# Editing a minibinder against a CBM1 domain-containing protein

The target is a fungal protein from Dikarya that contains CBM1, a small carbohydrate-binding module.

Target sequence: MKTSVALLSLLVASARAGNVVWSGIFNSSFAVADFDKWSFSNEIAPWQWYIHGPGATSEYLAVSPNFKNPADTSDAQGIKITIDGTSFWNGQTMERSEILPQTSANIGTGHLYYHFSLMTSTTNPPNAGFEHQIAFFESHFTEIKYGLIDGEAGTTDNLLRWDTNSQTQWSTQLVANNWYNFAYDIDFSGGTCGLWASNGSAPLVQIKSGISCSPSSNSADWHVGELRLPNGGTNAAAEDWYWSGVFVEQAPITTSIAGPFPGQGGSAGTAPPSSVSSVGPTSVAPTTTVVTPTPVPTSSSTASASGPTQTIWGQCGGQGFTGPTSCAAGSTCSVGNPYYSQCIPS

The site lies mainly near its C-terminus, where loops and short strands present aromatic and amide side chains. The binder is a 90-residue helical miniprotein.

Starting design: GSDMDDVLREKRENDPELYELLMEAKENSMNAFRNLMAVDPSEEVIEALMDALFPAVKLQMDYYGYGEEDFSDEQIEEFVEYAYKKVKGE

Predicted starting complex, target first:
């Protein structure tokens, strides 16, 4: 009667719910120079590239198998988006480097989930003294912010914030080398915003739902990248922000960080040689295989846990850990970094 | 530290459900430090564990509906440090 755990793992990994409306997923043949093919007179899917400084594209954008969330098996490559002291667009005083969806699909209607994952490192780290606007729509009805908000007291603020209606609805500390996974839950028809979030390889969990907002999009105004305000000062230091798993879908939400096309992009761990010349932070890739939960097999399939399971929220892995590595039913072992894994609700 | 002892005591008296959650998170954090310290980690490795524990505690609190107004990010940072100090003093 026992099916192998590997067979069950494959079945779970292949499941996908929801309907992808637009995909920013990168395949292995995509190169940074492909961004230069887009223009207002030659609108090639899936990305627009026009909000950037005057340098070469390779100053601001880089793609590599090493730049994605290791749990993201849909992307073959992640994207590093860089701002620096040249990143001024259109006479503006803020630094920015932003790609935007190019699509004929309507991504400003109905009930949609806008997915993206973020990571930063100790190389070219974000400056916590300045306001950053991230993953925003032109109307700013919802967005991620980071850093000291312009006009706030103090000198730094290390919060990654989810804002709706210019109010912070949720926040966390930005920790180098950790992946932060998000989906905006936007009901354009009903006028509500919500957030799903997780860390590392953990599936998304619902953080908030049904917050009244005024959502609006023309399907071409969602900014993927970072904008850094001067906050009344000067800032020329480079910052690298890593992006993974960017796509838009209809309900039901895809909660697995493997993404909408699991296995299409392969794993990131022992990826081919990086196309990045400068060494990124070495602590970036807590590479995990997707821990297919031994979920519930009706059992973890029929595989009954042989031994104790870890409670929800308890440690299930990490260097030096000798306790249970299987999680209680309804939860999955999620790798945060090489030193800590935690049982997270499925 | 004495500040975190006072914070936890106040939660015990005024928000016992949050207190129970924090005691669970404290035990999990202390066990993580115990496991790591058994293999004689470098200072950088200890800091890396703290870096993973902060968002782990934050996610647990958020899942149960507790936000910044209940237990701030600064308090979570102090709480992780507090767990480390408790284990280090063992």
């Amino acid at each position: 009667m026992k099916t192998s755990v590997a067979l069950l793992s494959l079945l779970v990994a292949s499941a996908r719910a929801g309907n992808v409306v637009w995909s920013g997923i990168f395949n292995s043949s995509f190169a940074v120079a492909d961004f230069d093919k887009w223009s207002f007179s030659n609108e090639i899917a899936p990305w627009q590239w026009y909000i950037h400084g005057p340098g070469a594209t390779s100053e601001y954008l880089a793609v590599s198998p090493n730049f994605k969330n290791p749990a993201d098996t849909s992307d073959a490559q992640g994207i590093k988006i860089t701002i620096d002291g040249t990143s001024f667009w259109n006479g503006q005083t803020m630094e920015r480097s932003e790609i935007l969806p190019q699509t004929s699909a309507n991504i400003g209607t109905g009930h949609l989930y806008y997915h993206f994952s973020l990571m930063t490192s100790t190389t070219n780290p974000p400056n916590a003294g300045f306001e950053h606007q991230i993953a925003f729509f032109e109307s700013h009805f919802t967005e991620i912010k980071y850093g000291l908000i312009d006009g706030e007291a103090g000198t730094t603020d290390n919060l990654l914030r989810w804002d709706t209606n210019s109010q912070t609805q949720w926040s966390t500390q930005l920790v180098a080398n950790n992946w932060y996974n998000f989906a905006y839950d936007i009901d354009f028809s009903g006028g509500t915003c919500g957030l799903w979030a997780s860390n590392g390889s953990a599936p998304l969990v619902q953080i908030k739902s049904g917050i009244s907002c005024s959502p609006s999009s023309n399907s071409a105004d969602w900014h993927v990248g970072e904008l850094r305000l001067p906050n009344g000062g000067t800032n020329a230091a480079a910052e690298d922000w890593y992006w993974s798993g960017v796509f838009v879908e209809q309900a039901p939400i895809t909660t697995s960080i493997a993404g909408p096309f699991p296995g299409q992009g392969g794993s990131a761990g022992t990826a081919p040689p990086s196309s990045v010349s400068s060494v990124g932070p070495t602590s970036v890739a807590p590479t995990t295989t997707v821990v297919t939960p031994t979920p519930v097999p009706t059992s973890s399939s029929t595989a009954s846990a042989s031994g104790p399971t870890q409670t929800i929220w308890g440690q299930c892995g990490g260097q030096g850990f000798t306790g249970p590595t299987s999680c209680a039913a309804g939860s999955t072992c999620s790798v945060g970094n090489p030193y800590y894994s935690q049982c997270i609700p499925s | 530290g004495s500040d975190m002892d006072d914070v936890l005591r106040e939660k015990r008296e005024n928000d016992p459900e949050l207190y129970e959650l924090l005691m669970e998170a404290k035990e999990n954090s202390m066990n993580a430090f115990r496991n790591l310290m058994a293999v004689d980690p470098s200072e950088e490795v200890i800091e890396a564990l703290m870096d993973a524990l902060f968002p782990a505690v934050k996610l647990q609190m958020d899942y149960y509906g507790y936000g910044e107004e209940d237990f701030s990010d600064e308090q979570i940072e102090e709480f992780v440090e507090y767990a480390y100090k408790k284990v280090k003093g063992e």

Every structure and binding verdict here comes from computation, not experiment. Each round edits the current lead and is compared with it.

## Round 1: A48K

What happens when lysine replaces this alanine in binder helix 3?

Prediction: A48K scores far below the starting design. A48 rests against target Y339 and hydrogen-bonds through its backbone to target N337. With lysine, no reliable pose emerges, suggesting too little room for a long, charged side chain.

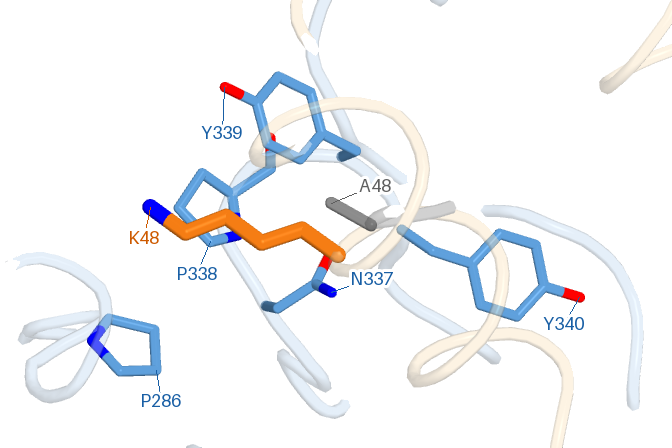
A48K laid onto the earlier pose near N337, Y339 and Y340, with the old side chain gray, the new one orange and target residues blue. Each close-up shows one of several predicted models, with close polar atoms joined by dashes; only those that persist from model to model count as bonds in the text.

## Round 2: D3Y

What does tyrosine do in place of aspartate in helix 1?

Prediction: D3Y is expected to enhance affinity and becomes the current lead. The pose shifts, but neither residue holds a steady contact with the target, so contacts leave the gain unexplained.

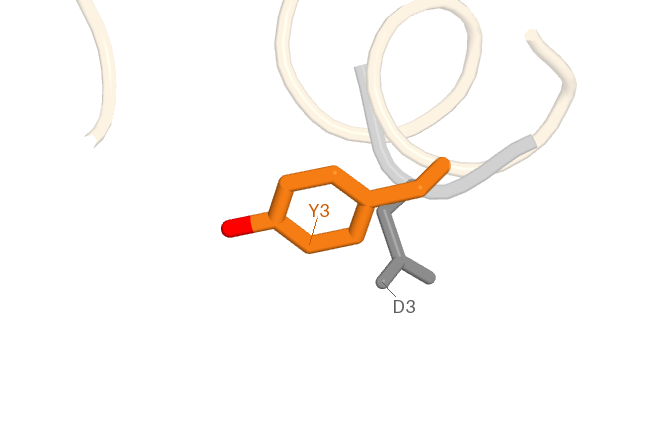
D3Y, with no target residue close enough to draw.

## Round 3: A48K

How does lysine at 48 fare alongside Y3?

Prediction: Predicted affinity decreases sharply. Alanine's contacts with target N337 and Y339 again give way to an uncertain pose, strengthening the case for crowding.

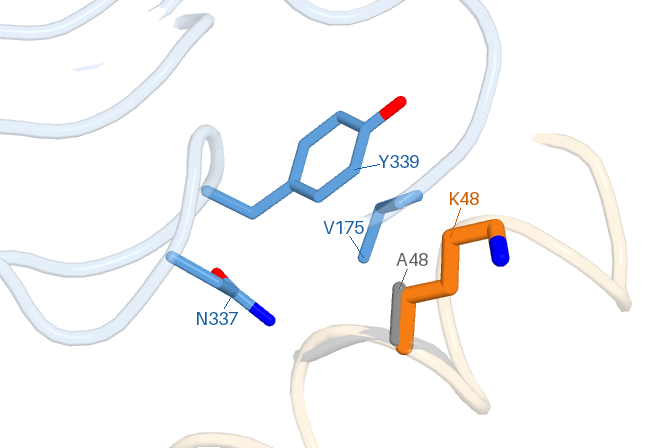
A48K laid onto the earlier pose near target V175, N337 and Y339.

## Round 4: V45S/F54Y

What follows from two new hydroxyl groups in helix 3?

Prediction: The pair is predicted to be helpful and is carried forward. The smaller, polar S45 lies against target Y339 as valine did, while position 54 has no stable contact before or after. The binder sits differently, and neither edit can be credited alone.

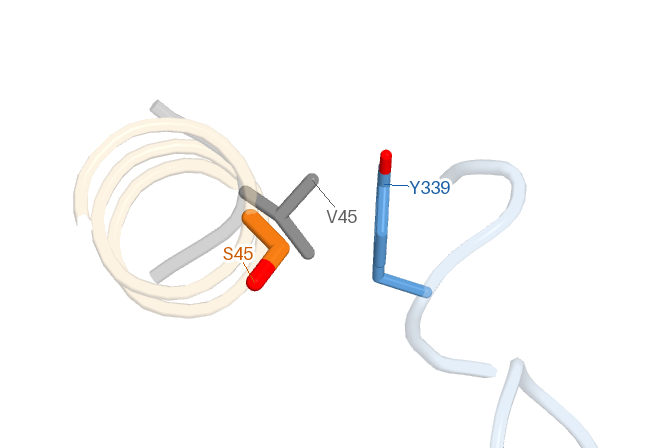
V45S beside target Y339.

## Round 5: G1A/A56S/K88L/E90L

What about serine in helix 3, together with edits near both termini?

Prediction: This variant scores below the current lead. In a changed pose, S56 keeps alanine's contact with target Y340 and adds a hydrogen bond to Q342. Binder A1 now grazes target E138, while positions 88 and 90 stay off the interface. An added hydrogen bond does not guarantee a better design.

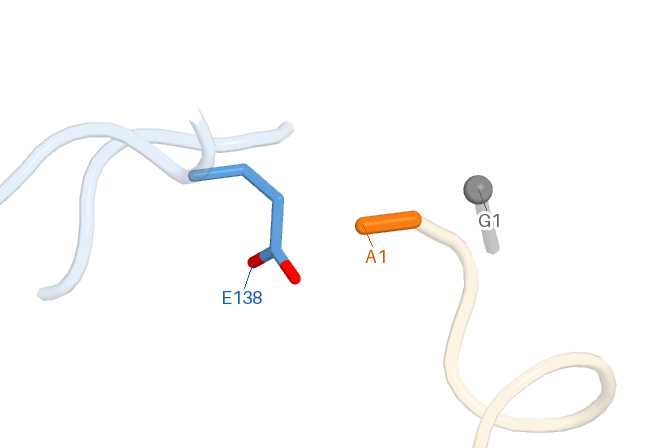
G1A beside target E138.

## Round 6: A48G/M50K/L59T/E90G

How do three edits in helix 3 and a terminal glycine fare?

Prediction: Predicted affinity increases, and all four edits enter the current lead. G48 loses alanine's contact with target Y339 but keeps the backbone bond to N337. T59 retains leucine's contact with target I344 but leaves W313. Positions 50 and 90 remain without steady partners.

As the pose shifts, binder A56 gains a backbone hydrogen bond to target Q342, and binder V39 leaves Q319. Smaller side chains may let helix 3 settle closer, though no edit is isolated.

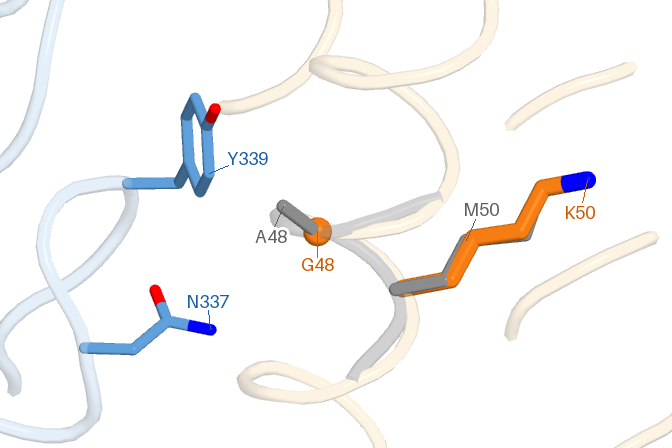
A48G and M50K, with target N337 and Y339.

## Round 7: R9E/Y63K

What comes of reversing a charge in helix 1 and placing lysine in helix 3?

Prediction: The combination is expected to reduce affinity greatly. Y63 lies against target W313 and P345, whereas K63, in a different pose, keeps only W313. Lysine probably covers these rings poorly. Position 9 has no steady target contact either way, but R9E may still contribute.

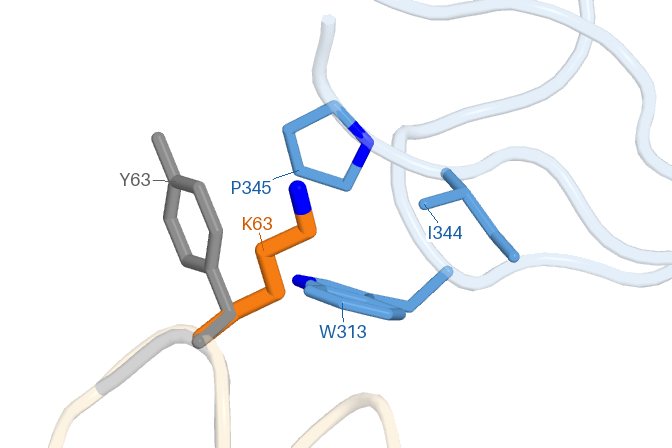
Y63K beside target W313, I344 and P345.

## Round 8: L53M

Does it matter which hydrophobic residue occupies this helix 3 position?

Prediction: L53M is predicted to be harmful. Both residues touch target Y340, but the pose changes. Branched leucine may fit the ring better than flexible methionine.

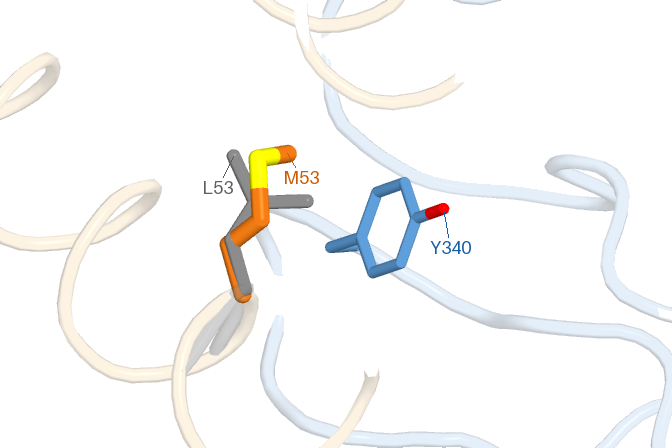
L53M beside target Y340.

## Round 9: T59R

What if arginine replaces threonine in helix 3?

Prediction: T59R scores below the current lead. Both side chains meet target I344, though the binder sits differently. That nonpolar neighbour offers nothing to arginine's charge, which may explain the loss.

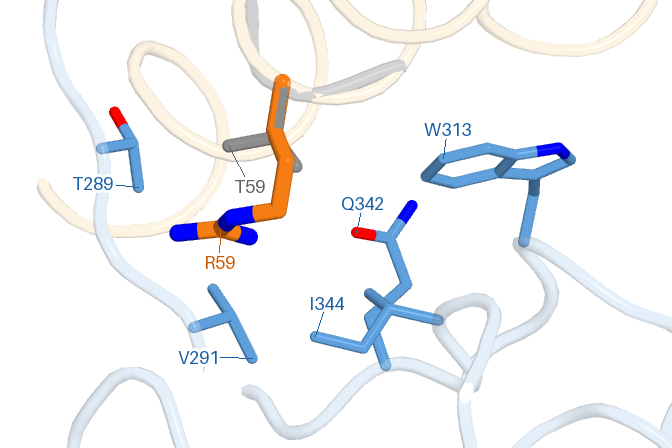
T59R near target W313, Q342 and I344.

## Round 10: L49M/D51R/A56G/Q60T

How does helix 3 respond to these four edits?

Prediction: Predicted affinity decreases steeply. In the new pose, position 49 still meets target Y339 and Y340, 51 still brushes N337, and 60 still touches W313. G56, however, loses alanine's packing on target Y340 and its backbone bond to Q342, which it now only skims. That is a plausible cause, but the edits are not separated.

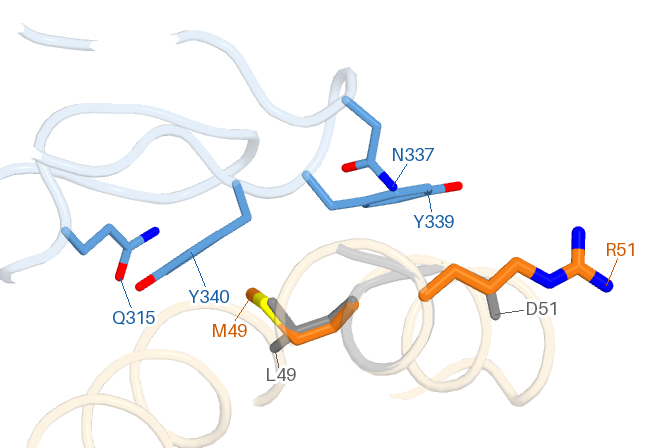
L49M and D51R near target Q315, N337, Y339 and Y340.

## Round 11: E17H

What does histidine do in place of glutamate in helix 2?

Prediction: E17H is predicted to be harmless, with no clear gain, so the current lead stays. The pose differs, but neither residue engages the target steadily.

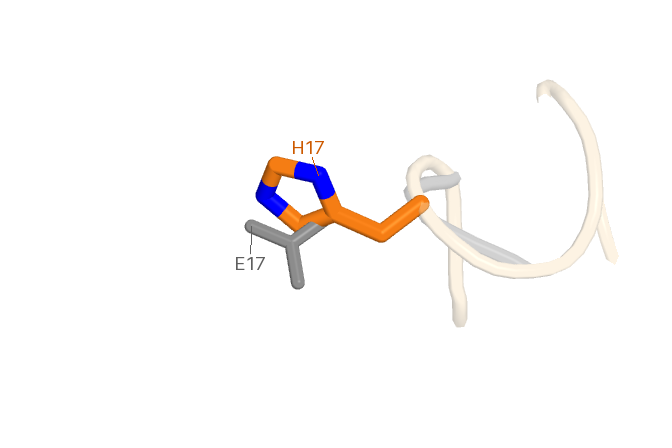
E17H, with no target residue close enough to draw.

## Round 12: E13M

What if a helix 1 glutamate becomes methionine?

Prediction: E13M scores level with the current lead and is not kept. Neither residue has a lasting target contact. A pose shift costs binder N35 its hydrogen bond to target Q315 and its packing on F321, so these contacts may be dispensable.

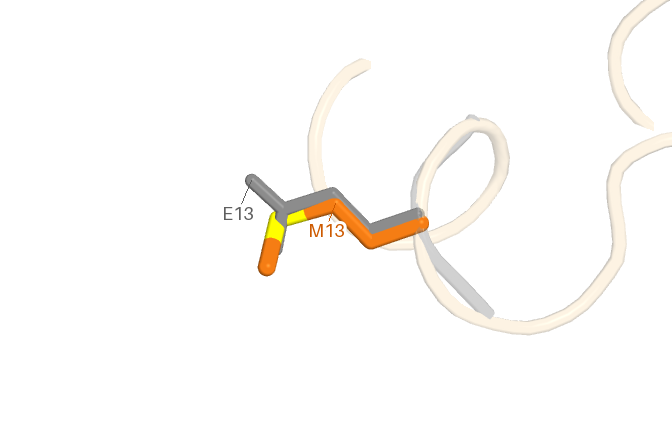
E13M, with no target residue close enough to draw.

## Round 13: A32Y

How does tyrosine compare with this alanine in helix 2?

Prediction: A32Y scores far below the current lead. Alanine's methyl group sits against target Y340, whereas the tyrosine variant finds no dependable pose. The extra ring probably cannot fit.

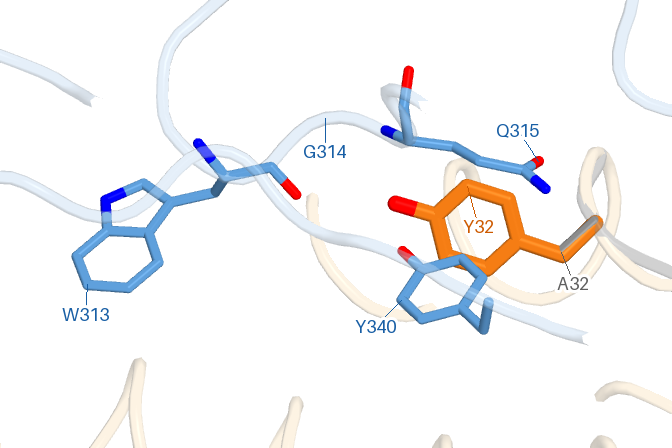
A32Y laid onto the earlier pose near target W313, G314, Q315 and Y340.

## Round 14: E20R/N31Q/G48A/A56V

What results from editing helices 2 and 3 together?

Prediction: The set is predicted to be very harmful. R20 loses glutamate's hydrogen bond to target Y50, and Q31 loses asparagine's light touch on Q315. A48 keeps the N337 bond and regains Y339. V56 touches target Y340 and Q342 but lacks the backbone bond.

With the pose shifted, binder N35 leaves target F321 and binder A52 leaves Y340. Valine's bulk may push helix 3 outward, though the blame cannot be assigned.

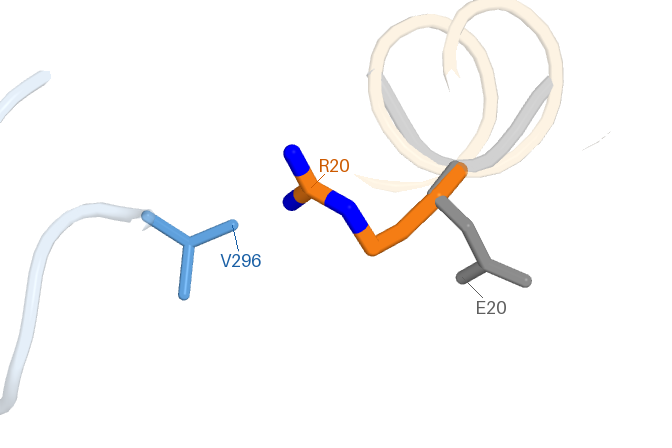
E20R near target V296.

## Round 15: E17R

What does a charge reversal do at this helix 2 position?

Prediction: Predicted affinity is essentially unchanged, and the current lead stands. The pose differs, but arginine, like glutamate, finds no steady target partner. This position appears tolerant.

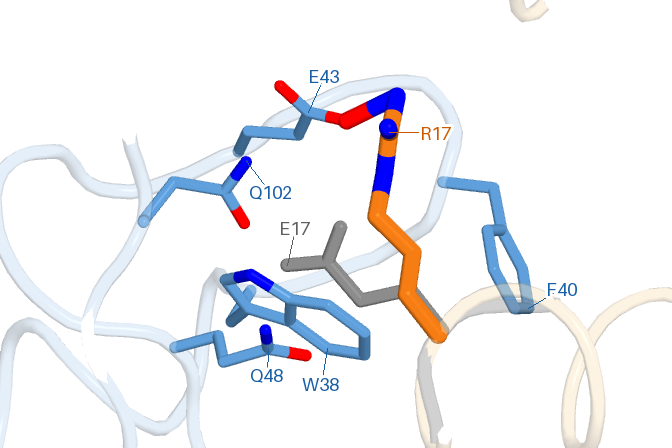
E17R near target W38, F40, E43, Q48 and Q102.

## Round 16: Y63M

How does methionine compare with tyrosine in helix 3?

Prediction: Y63M is expected to reduce affinity substantially. M63 keeps tyrosine's contacts with target W313 and P345 and adds I344, yet the pose shifts and binder A56 loses its backbone bond to Q342. Together with round 7, this suggests that tyrosine's flat, rigid ring helps seat the helix.

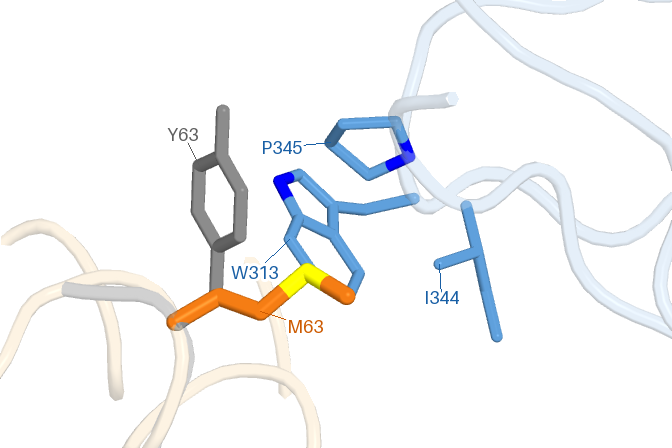
Y63M beside target W313, I344 and P345.

## What the target wants

The best design comes from round 6 and carries D3Y/V45S/A48G/M50K/F54Y/L59T/E90G. It scores far above the start, with a confidently modelled interface.

Final design: GSYMDDVLREKRENDPELYELLMEAKENSMNAFRNLMAVDPSEESIEGLKDALYPAVKTQMDYYGYGEEDFSDEQIEEFVEYAYKKVKGG

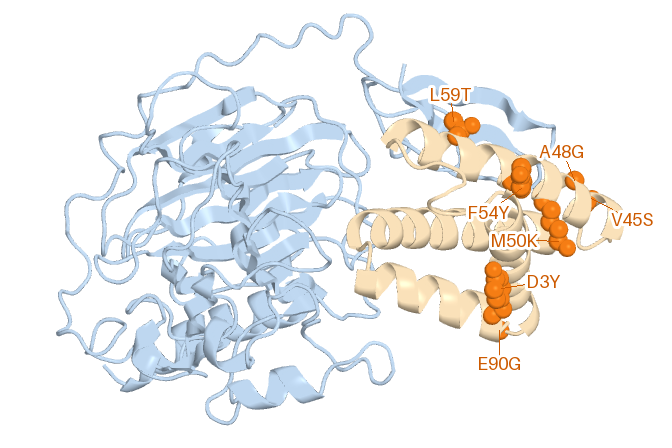
The final complex, with the target pale blue, the binder pale orange and side chains that differ from the start as orange spheres.

The predictions favor small and aliphatic residues around target Y339 and Y340: alanine at binder positions 32, 52 and 56, leucine at 49 and 53, serine at 45 and glycine at 48. The backbones of 48 and 56 bond to target N337 and Q342.

Around target W313, they favor tyrosine at binder 63, supported by Q60 and hydrogen bonds from N28 and Y64. Compact T59 suits target I344. Binder E20 and D40 add hydrogen bonds to target Y50 and Q319, though neither is tested alone.

The predictions argue against bulk at 32 and 48, methionine at 53, arginine at 59 and loss of the ring at 63. Replacing A56 also looks risky, although every such edit comes with others. Overall, close fit appears to matter more than added contacts.